# Side-chain chemistry of a minibinder for the glycine cleavage system H protein

A protein surface that mixes exposed hydrocarbon with many carboxylates poses an awkward problem. A binder must cover the nonpolar groups without stripping water from neighbouring charges and leaving them unpaired. The site studied here, on the lipoyl-binding domain of the glycine cleavage system H protein from Aliivibrio fischeri, was such a surface.

Target sequence: TVTVGISDHAQGLLGDVVFVDLPEVDDEVTTGEGFSLVESVKAASDIYSPVTGVIVEINEELEDSPELVNEEPYESGWIARIK

The starting design was a helical minibinder of 94 residues: PSIEELVRELKDILLRARDVEILRTAYSILERAEARGRSADILLKAMIRAFGDRIPEAGRVVERLRRAFRERRVPDEEQFRILRELLEALLRAQ

Co-folded model of the target and the binder:
Amino acid sequence: TVTVGISDHAQGLLGDVVFVDLPEVDDEVTTGEGFSLVESVKAASDIYSPVTGVIVEINEELEDSPELVNEEPYESGWIARIK
Amino acid sequence: PSIEELVRELKDILLRARDVEILRTAYSILERAEARGRSADILLKAMIRAFGDRIPEAGRVVERLRRAFRERRVPDEEQFRILRELLEALLRAQ
């Protein structure tokens, strides 16, 4: 199972995140496929899957607290888990 | 105040702000939410966050608009139409 999010460097380039387009649990993804999006006022970043698999968990906290992507990119700011 | 009055107030505020970048962000989120079959409420919440940080007066009006949509049980499709028409008009005026 792989946990996917954005790096600290990427969140710095994006600026303050205002929206995360979360995938749905049970969505199938392919390596290199864009399955989610992070949007700030300055920019948007597609999130690509590093593996082929199925979304088994999403971070629903990002619906109300997208700033976690900026504040804790490696902790609470994760986006999806793929099996 | 009526939904029309809130929309007019929001339009006036955003026209005075002249912040094209934030309008483009809101429109991008509208397009993605609609394409993914998400509710207009997701767009409203994102607008509250984006506007509230840079144009607080606008954020407060969106909060009131969101409440008015809920209280009057405005259909989701109509909420998208109202918001799209507003954002498109604002972007054309820039």

Its second and third helices faced the target, where Val18, Phe19, Leu37, Val41 and Pro66 lay among the acidic Asp16, Asp21, Glu24, Glu39, Glu63 and Asp64. All structures and binding outcomes below were computed, and none was measured. Each trial mutated the best design up to that point, called the parent.

## Trial 1. R36E

The binder carrying R36E was predicted to underperform the parent in binding the target. Arg36, in helix 2, had lain against target Asp21, forming a salt bridge with it and a hydrogen bond to the backbone of target Leu22. With glutamate, no reliable complex was obtained. The mutation probably both removed a donor and set like charges together.

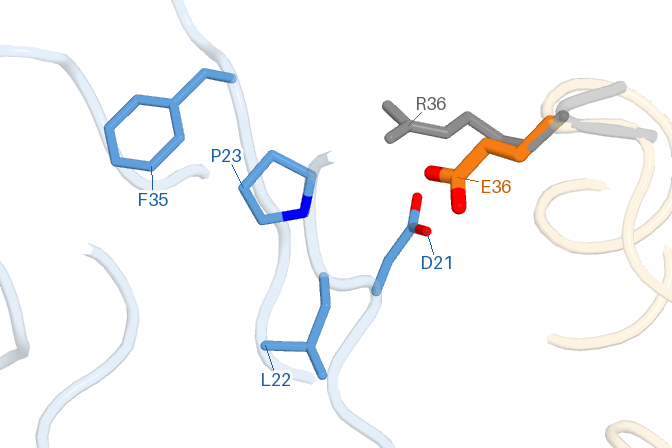
R36E near target Asp21 and Leu22, laid onto the parent's pose, with the old side chain in gray, the new in orange and target residues in blue. Dashes in these pictures mark polar contacts in a single prediction; a bond that most other predictions lack is treated as absent in the text.

## Trial 2. T25W+R49N

Under the T25W+R49N variant, interaction with the target was predicted to be disfavoured. Thr25, in helix 2, had touched target Glu39 and Val41 and hydrogen-bonded to the latter's backbone. Arg49, in helix 3, had bonded to the backbone of target Val18 and Glu63 and rested on Pro66. The variant had no dependable pose, and either tryptophan's bulk or asparagine's short reach could have been responsible.

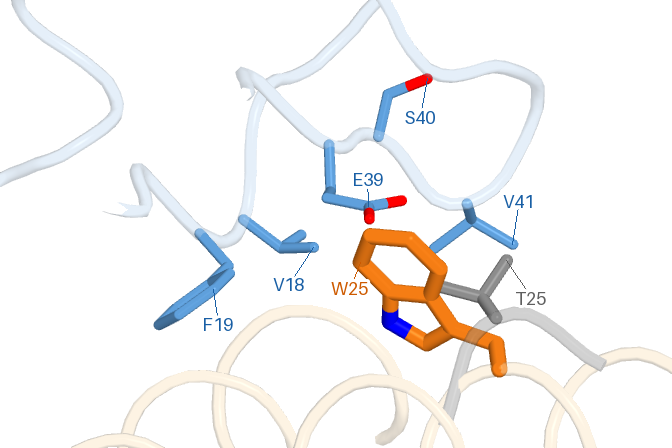
T25W beside target Glu39, Ser40 and Val41.

## Trial 3. D53Q

The D53Q substitution greatly enhanced predicted affinity for the target. Asp53, in helix 3, had placed its negative charge close to target Asp16. Glutamine only grazed Asp16, Val18 and Val41, so the gain probably came from relieving repulsion. Elsewhere, binder Arg32 gained packing against target Phe19 and Asp21, and Arg36 a salt bridge to target Asp27, while binder Glu21 and Thr25 lost contact with Val41. This variant became the parent.

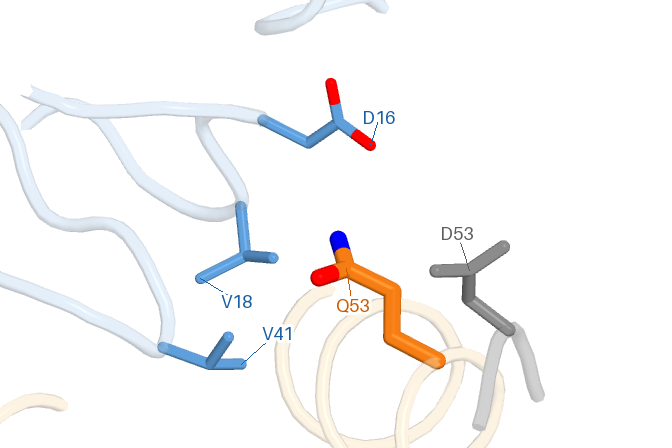
D53Q with target Asp16, Val18 and Val41.

## Trial 4. L86I

In mutant L86I, predicted target binding was essentially preserved. Neither leucine nor isoleucine made lasting contact with the target from this position in helix 5, consistent with a conservative exchange away from the interface. The parent was retained.

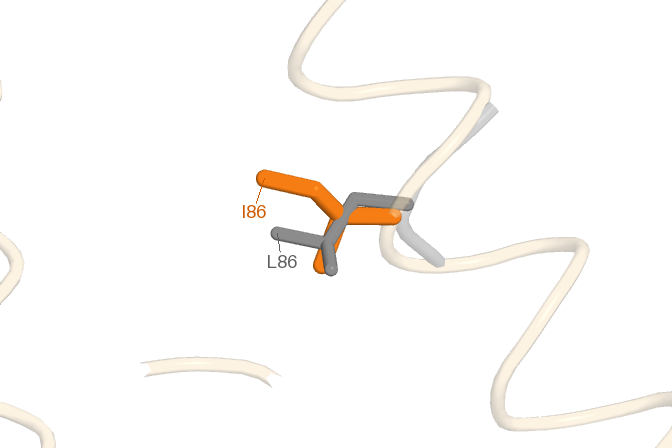
L86I, with no target residue near enough to be drawn.

## Trial 5. Q53D+V62A

The binder carrying Q53D+V62A was predicted to fall far short of the parent. No reliable complex was found. Restoring aspartate presumably revived the repulsion with target Asp16. Val62, in helix 4, had no regular target contact, but shortening it might have loosened the binder's fold, and the two effects were not separated.

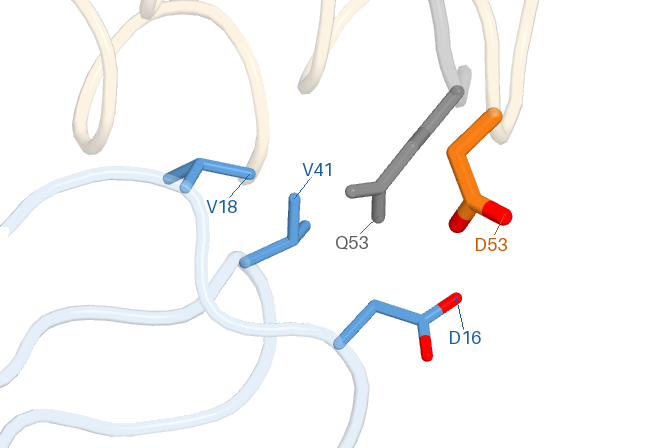
Q53D with target Asp16, Val18 and Val41.

## Trial 6. A46I

Under the A46I variant, the modelled interaction was strongly disfavoured. Ala46, in helix 3, had sat against the ring of target Phe19, and with isoleucine the binder found no convincing pose. Although both side chains are nonpolar, there was probably too little room for the larger, branched one.

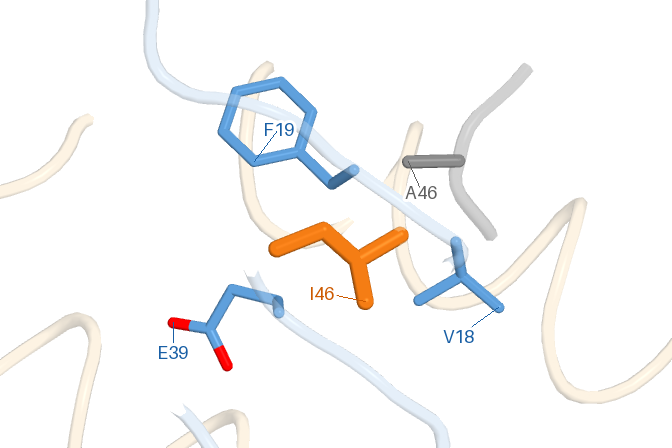
A46I with target Val18, Phe19 and Glu39.

## Trial 7. R49Q+Q53K

The R49Q+Q53K substitutions sharply reduced predicted affinity. Arg49 had bonded to the backbone of target Val18 and packed against Val18 and Pro66. In a shifted pose, Gln49 instead met target Phe19 and Glu63, and Lys53 paired with Glu67. Binder Arg32 and Arg36 found new salt bridges, but Ile22, Thr25 and Ser28 lost contacts at target Val41 and Glu39. New ion pairs apparently did not compensate for the original fit, although neither mutation could be singled out.

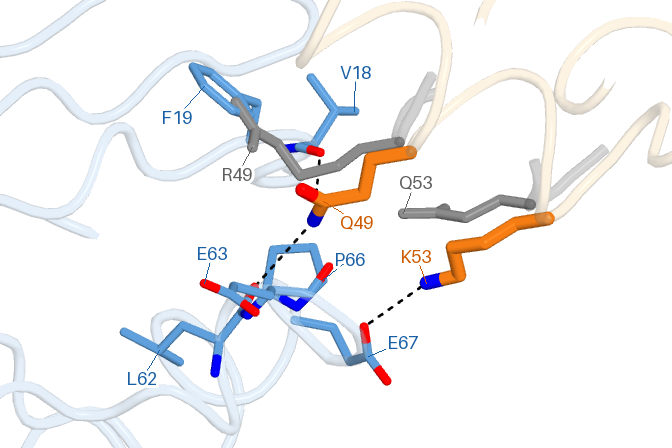
R49Q+Q53K near target Val18, Phe19, Glu63 and Glu67, with the parent laid onto the new pose.

## Trial 8. I22V+T25V

In mutant I22V+T25V, predicted target binding was enhanced. Both positions lay in helix 2. Val22 kept isoleucine's contact with target Val41, while Val25 touched both Glu39 and Val41, where threonine had touched only Glu39. Replacing a hydroxyl with a methyl group plausibly suited this nonpolar spot, though the credit belonged to the pair. Binder Ser28 lost its hydrogen bond to Glu39. Both mutations were carried forward.

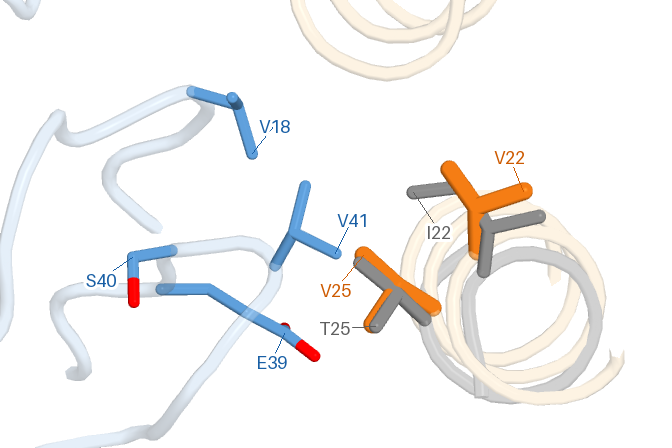
I22V+T25V with target Glu39, Ser40 and Val41.

## Trial 9. A33L

The binder carrying A33L was predicted to outperform the parent. Ala33, in helix 2, had made no consistent target contact, whereas leucine reached Phe19, probably covering more of its ring. Binder Arg32 left that ring, Arg38 lost its bond to the backbone of target Leu22, and Lys45 gained a salt bridge with target Glu63. This variant became the parent.

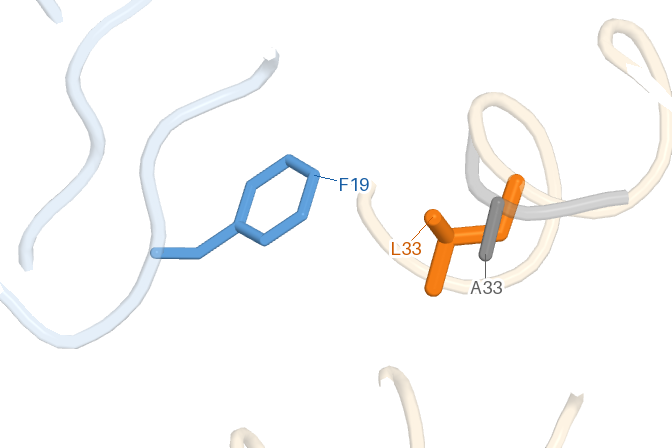
A33L with target Phe19.

## Trial 10. R49N

Under the R49N variant, interaction with the target was predicted to be strongly disfavoured. Asparagine still touched target Val18 and Pro66, but arginine's hydrogen bond to the Val18 backbone was gone, and binder Val22 left target Val41. New contacts from binder Arg38 and Ala46 did not compensate. The position seemed to require arginine's long, positively charged donor.

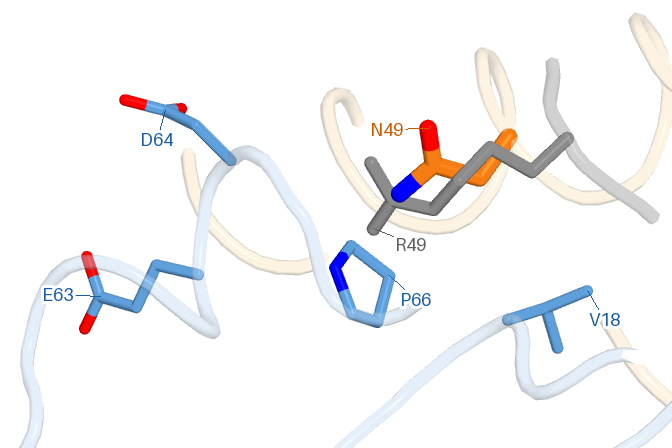
R49N with target Val18, Glu63, Asp64 and Pro66.

## Trial 11. I42A+K45V

The I42A+K45V substitutions greatly reduced predicted affinity. In helix 3, Ile42 had packed against target Phe19 and Glu63, and Lys45 had formed salt bridges with Glu63 and Asp64. Alanine made no lasting contact, and valine merely brushed the acids. Binder Arg49 also exchanged its bond to target Val18 for interactions with Asp64 and Glu67. Lost packing and lost charge pairing may both have contributed.

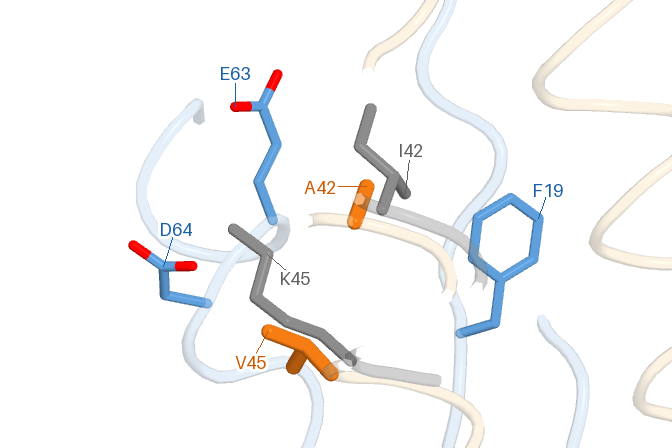
I42A+K45V with target Phe19, Glu63 and Asp64.

## Trial 12. I42K

In mutant I42K, predicted target binding was diminished. Lysine gave up isoleucine's packing on target Phe19 and formed a salt bridge with Glu63, while binder Arg38 and Lys45 lost theirs to that same residue. The new charge thus appeared to displace existing partners at the cost of a nonpolar contact.

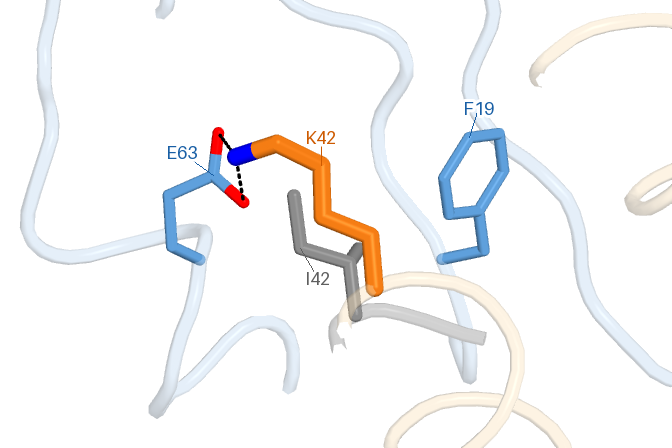
I42K with target Phe19 and Glu63.

## Trial 13. K45N

The binder carrying K45N was predicted to bind less well than the parent. Short, neutral asparagine scarcely reached target Glu63 and Asp64, with which lysine had paired. As in trial 11, binder Arg49 lost its bond to target Val18 and turned to Asp64 and Glu67. Lys45 may therefore have both satisfied the acids and helped keep Arg49 in place.

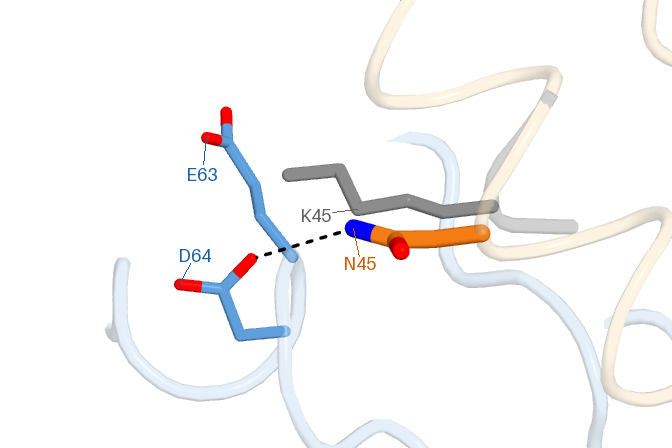
K45N with target Glu63 and Asp64.

## Trial 14. R32Q

Under the R32Q variant, the computed interaction was strongly disfavoured. Arg32, in helix 2, had lain against target Leu37 and Asp21 and formed a salt bridge with the latter. Glutamine offered only a hydrogen bond to target Glu39, and binder Lys45 lost its pairing with Glu63. A neutral amide seemed a poor replacement for a side chain supplying both packing and charge.

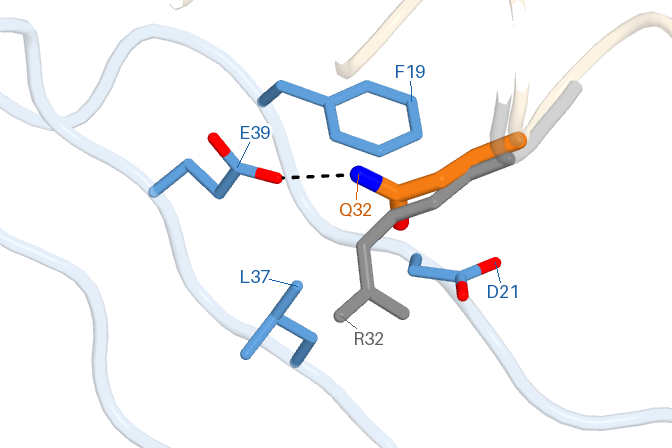
R32Q with target Asp21, Leu37 and Glu39.

## Trial 15. I29D+Q53E

The I29D+Q53E substitutions severely reduced predicted affinity. Ile29, in helix 2, had packed on target Phe19, and Gln53 had lightly touched the region around target Asp16. No reliable pose remained. One new carboxylate would have faced an aromatic ring and the other an acid, so either could have been costly.

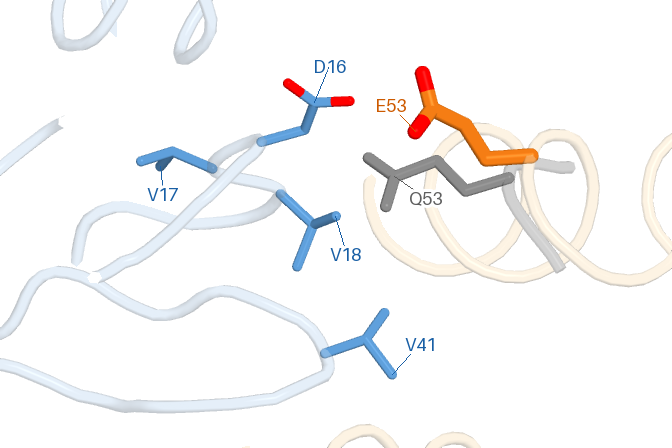
Q53E laid onto the parent's pose, near target Asp16, Val17, Val18 and Val41.

## Trial 16. A46H+R49E

In mutant A46H+R49E, predicted target binding was greatly diminished, and the complex could not be placed with confidence. Histidine probably crowded target Val18 and Phe19, which Ala46 had only skimmed. Glutamate could not donate Arg49's bond to the Val18 backbone and brought negative charge toward an acidic region. Their separate effects were unknown.

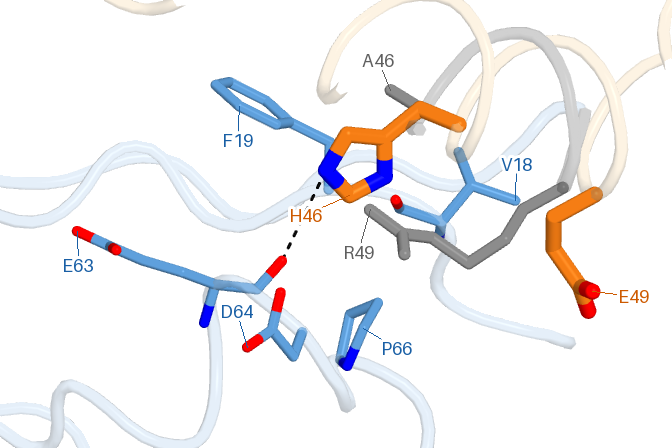
A46H+R49E with target Val18, Phe19, Glu63 and Asp64.

## Trial 17. I42F+R49M

The binder carrying I42F+R49M was predicted to bind far less well than the parent. Phe42 touched target Glu63 but lost isoleucine's contact with Phe19. Met49 kept the packing on target Val18 and Pro66 without the backbone hydrogen bond. Binder Arg38 and Lys45 also lost their salt bridges to Glu63. The damage could not be assigned to either mutation alone.

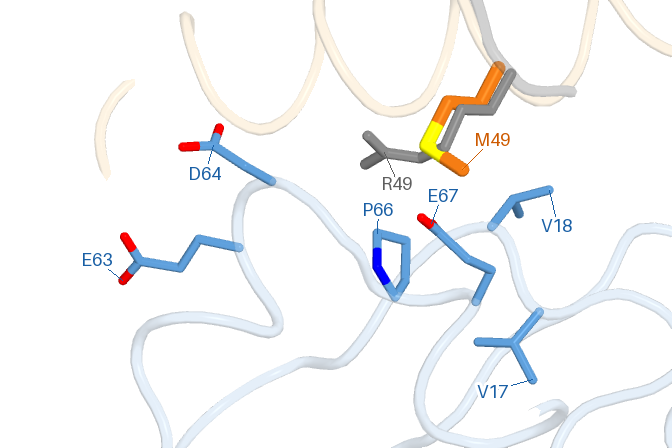
R49M with target Val18, Glu63, Asp64 and Pro66.

## Trial 18. R49V

Under the R49V variant, predicted interaction with the target was heavily disfavoured. Valine, like asparagine and methionine, retained contact with target Val18 and Pro66 but lacked the bond to the Val18 backbone. Binder Ile42 also lost contact with target Glu63. This single mutation reinforced the inference that packing was insufficient at position 49.

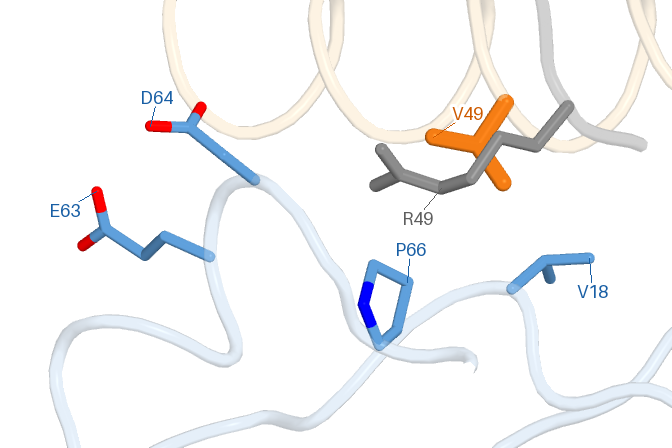
R49V with target Val18, Glu63, Asp64 and Pro66.

## Trial 19. R36I

The R36I substitution greatly reduced predicted affinity, and no dependable pose was found. Isoleucine could reproduce neither arginine's salt bridge with target Asp21 nor its bond to the Leu22 backbone. Since this uncharged replacement fared badly, as glutamate had, the loss of arginine's own interactions probably mattered even without added repulsion.

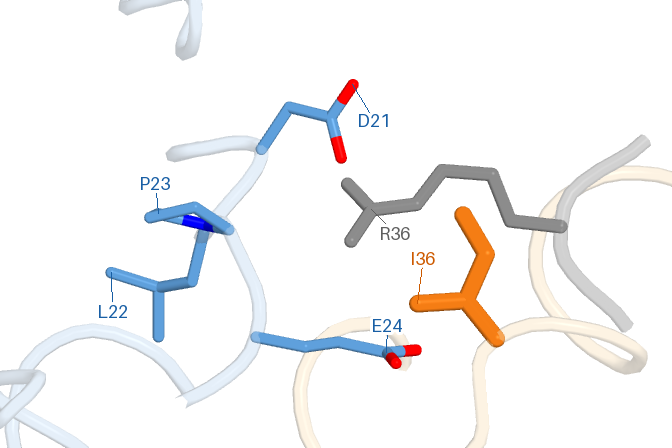
R36I laid onto the parent's pose, near target Asp21, Leu22, Pro23 and Glu24.

## The resulting design and the requirements of the site

The best design was that of trial 9, which combined I22V+T25V+A33L+D53Q and was predicted to bind far better than the starting design, with a confidently modelled interface.

Final sequence: PSIEELVRELKDILLRARDVEVLRVAYSILERLEARGRSADILLKAMIRAFGQRIPEAGRVVERLRRAFRERRVPDEEQFRILRELLEALLRAQ

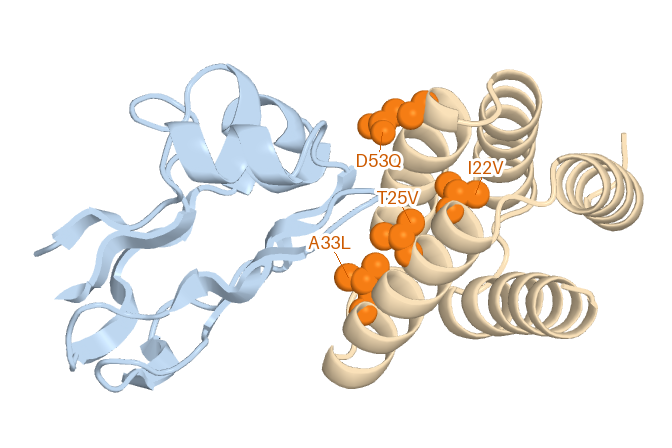
The final complex, with the target in pale blue, the binder in pale orange and side chains that differ from the start as orange spheres.

The predictions favoured aliphatic side chains around the target's exposed hydrophobic residues: binder Ile29, Leu33 and Ile42 on Phe19, and valines at positions 22 and 25 on Val41. Binder position 46, close to Phe19, was best left as alanine.

Around this centre, they favoured long, positively charged side chains with specific partners. Binder Arg32 and Arg36 paired with target Asp21, and Lys45 with Glu63 and Asp64, while Arg36 and Arg49 bonded to the target backbone at Leu22 and Val18, respectively. No replacement tried at these positions was tolerated. At position 53, near target Asp16, neutral glutamine was preferred.

The changes to avoid, according to these predictions, were carboxylates facing the target's acids, bulk at position 46, and the exchange of packing on Phe19 for a charge, even one that formed a salt bridge.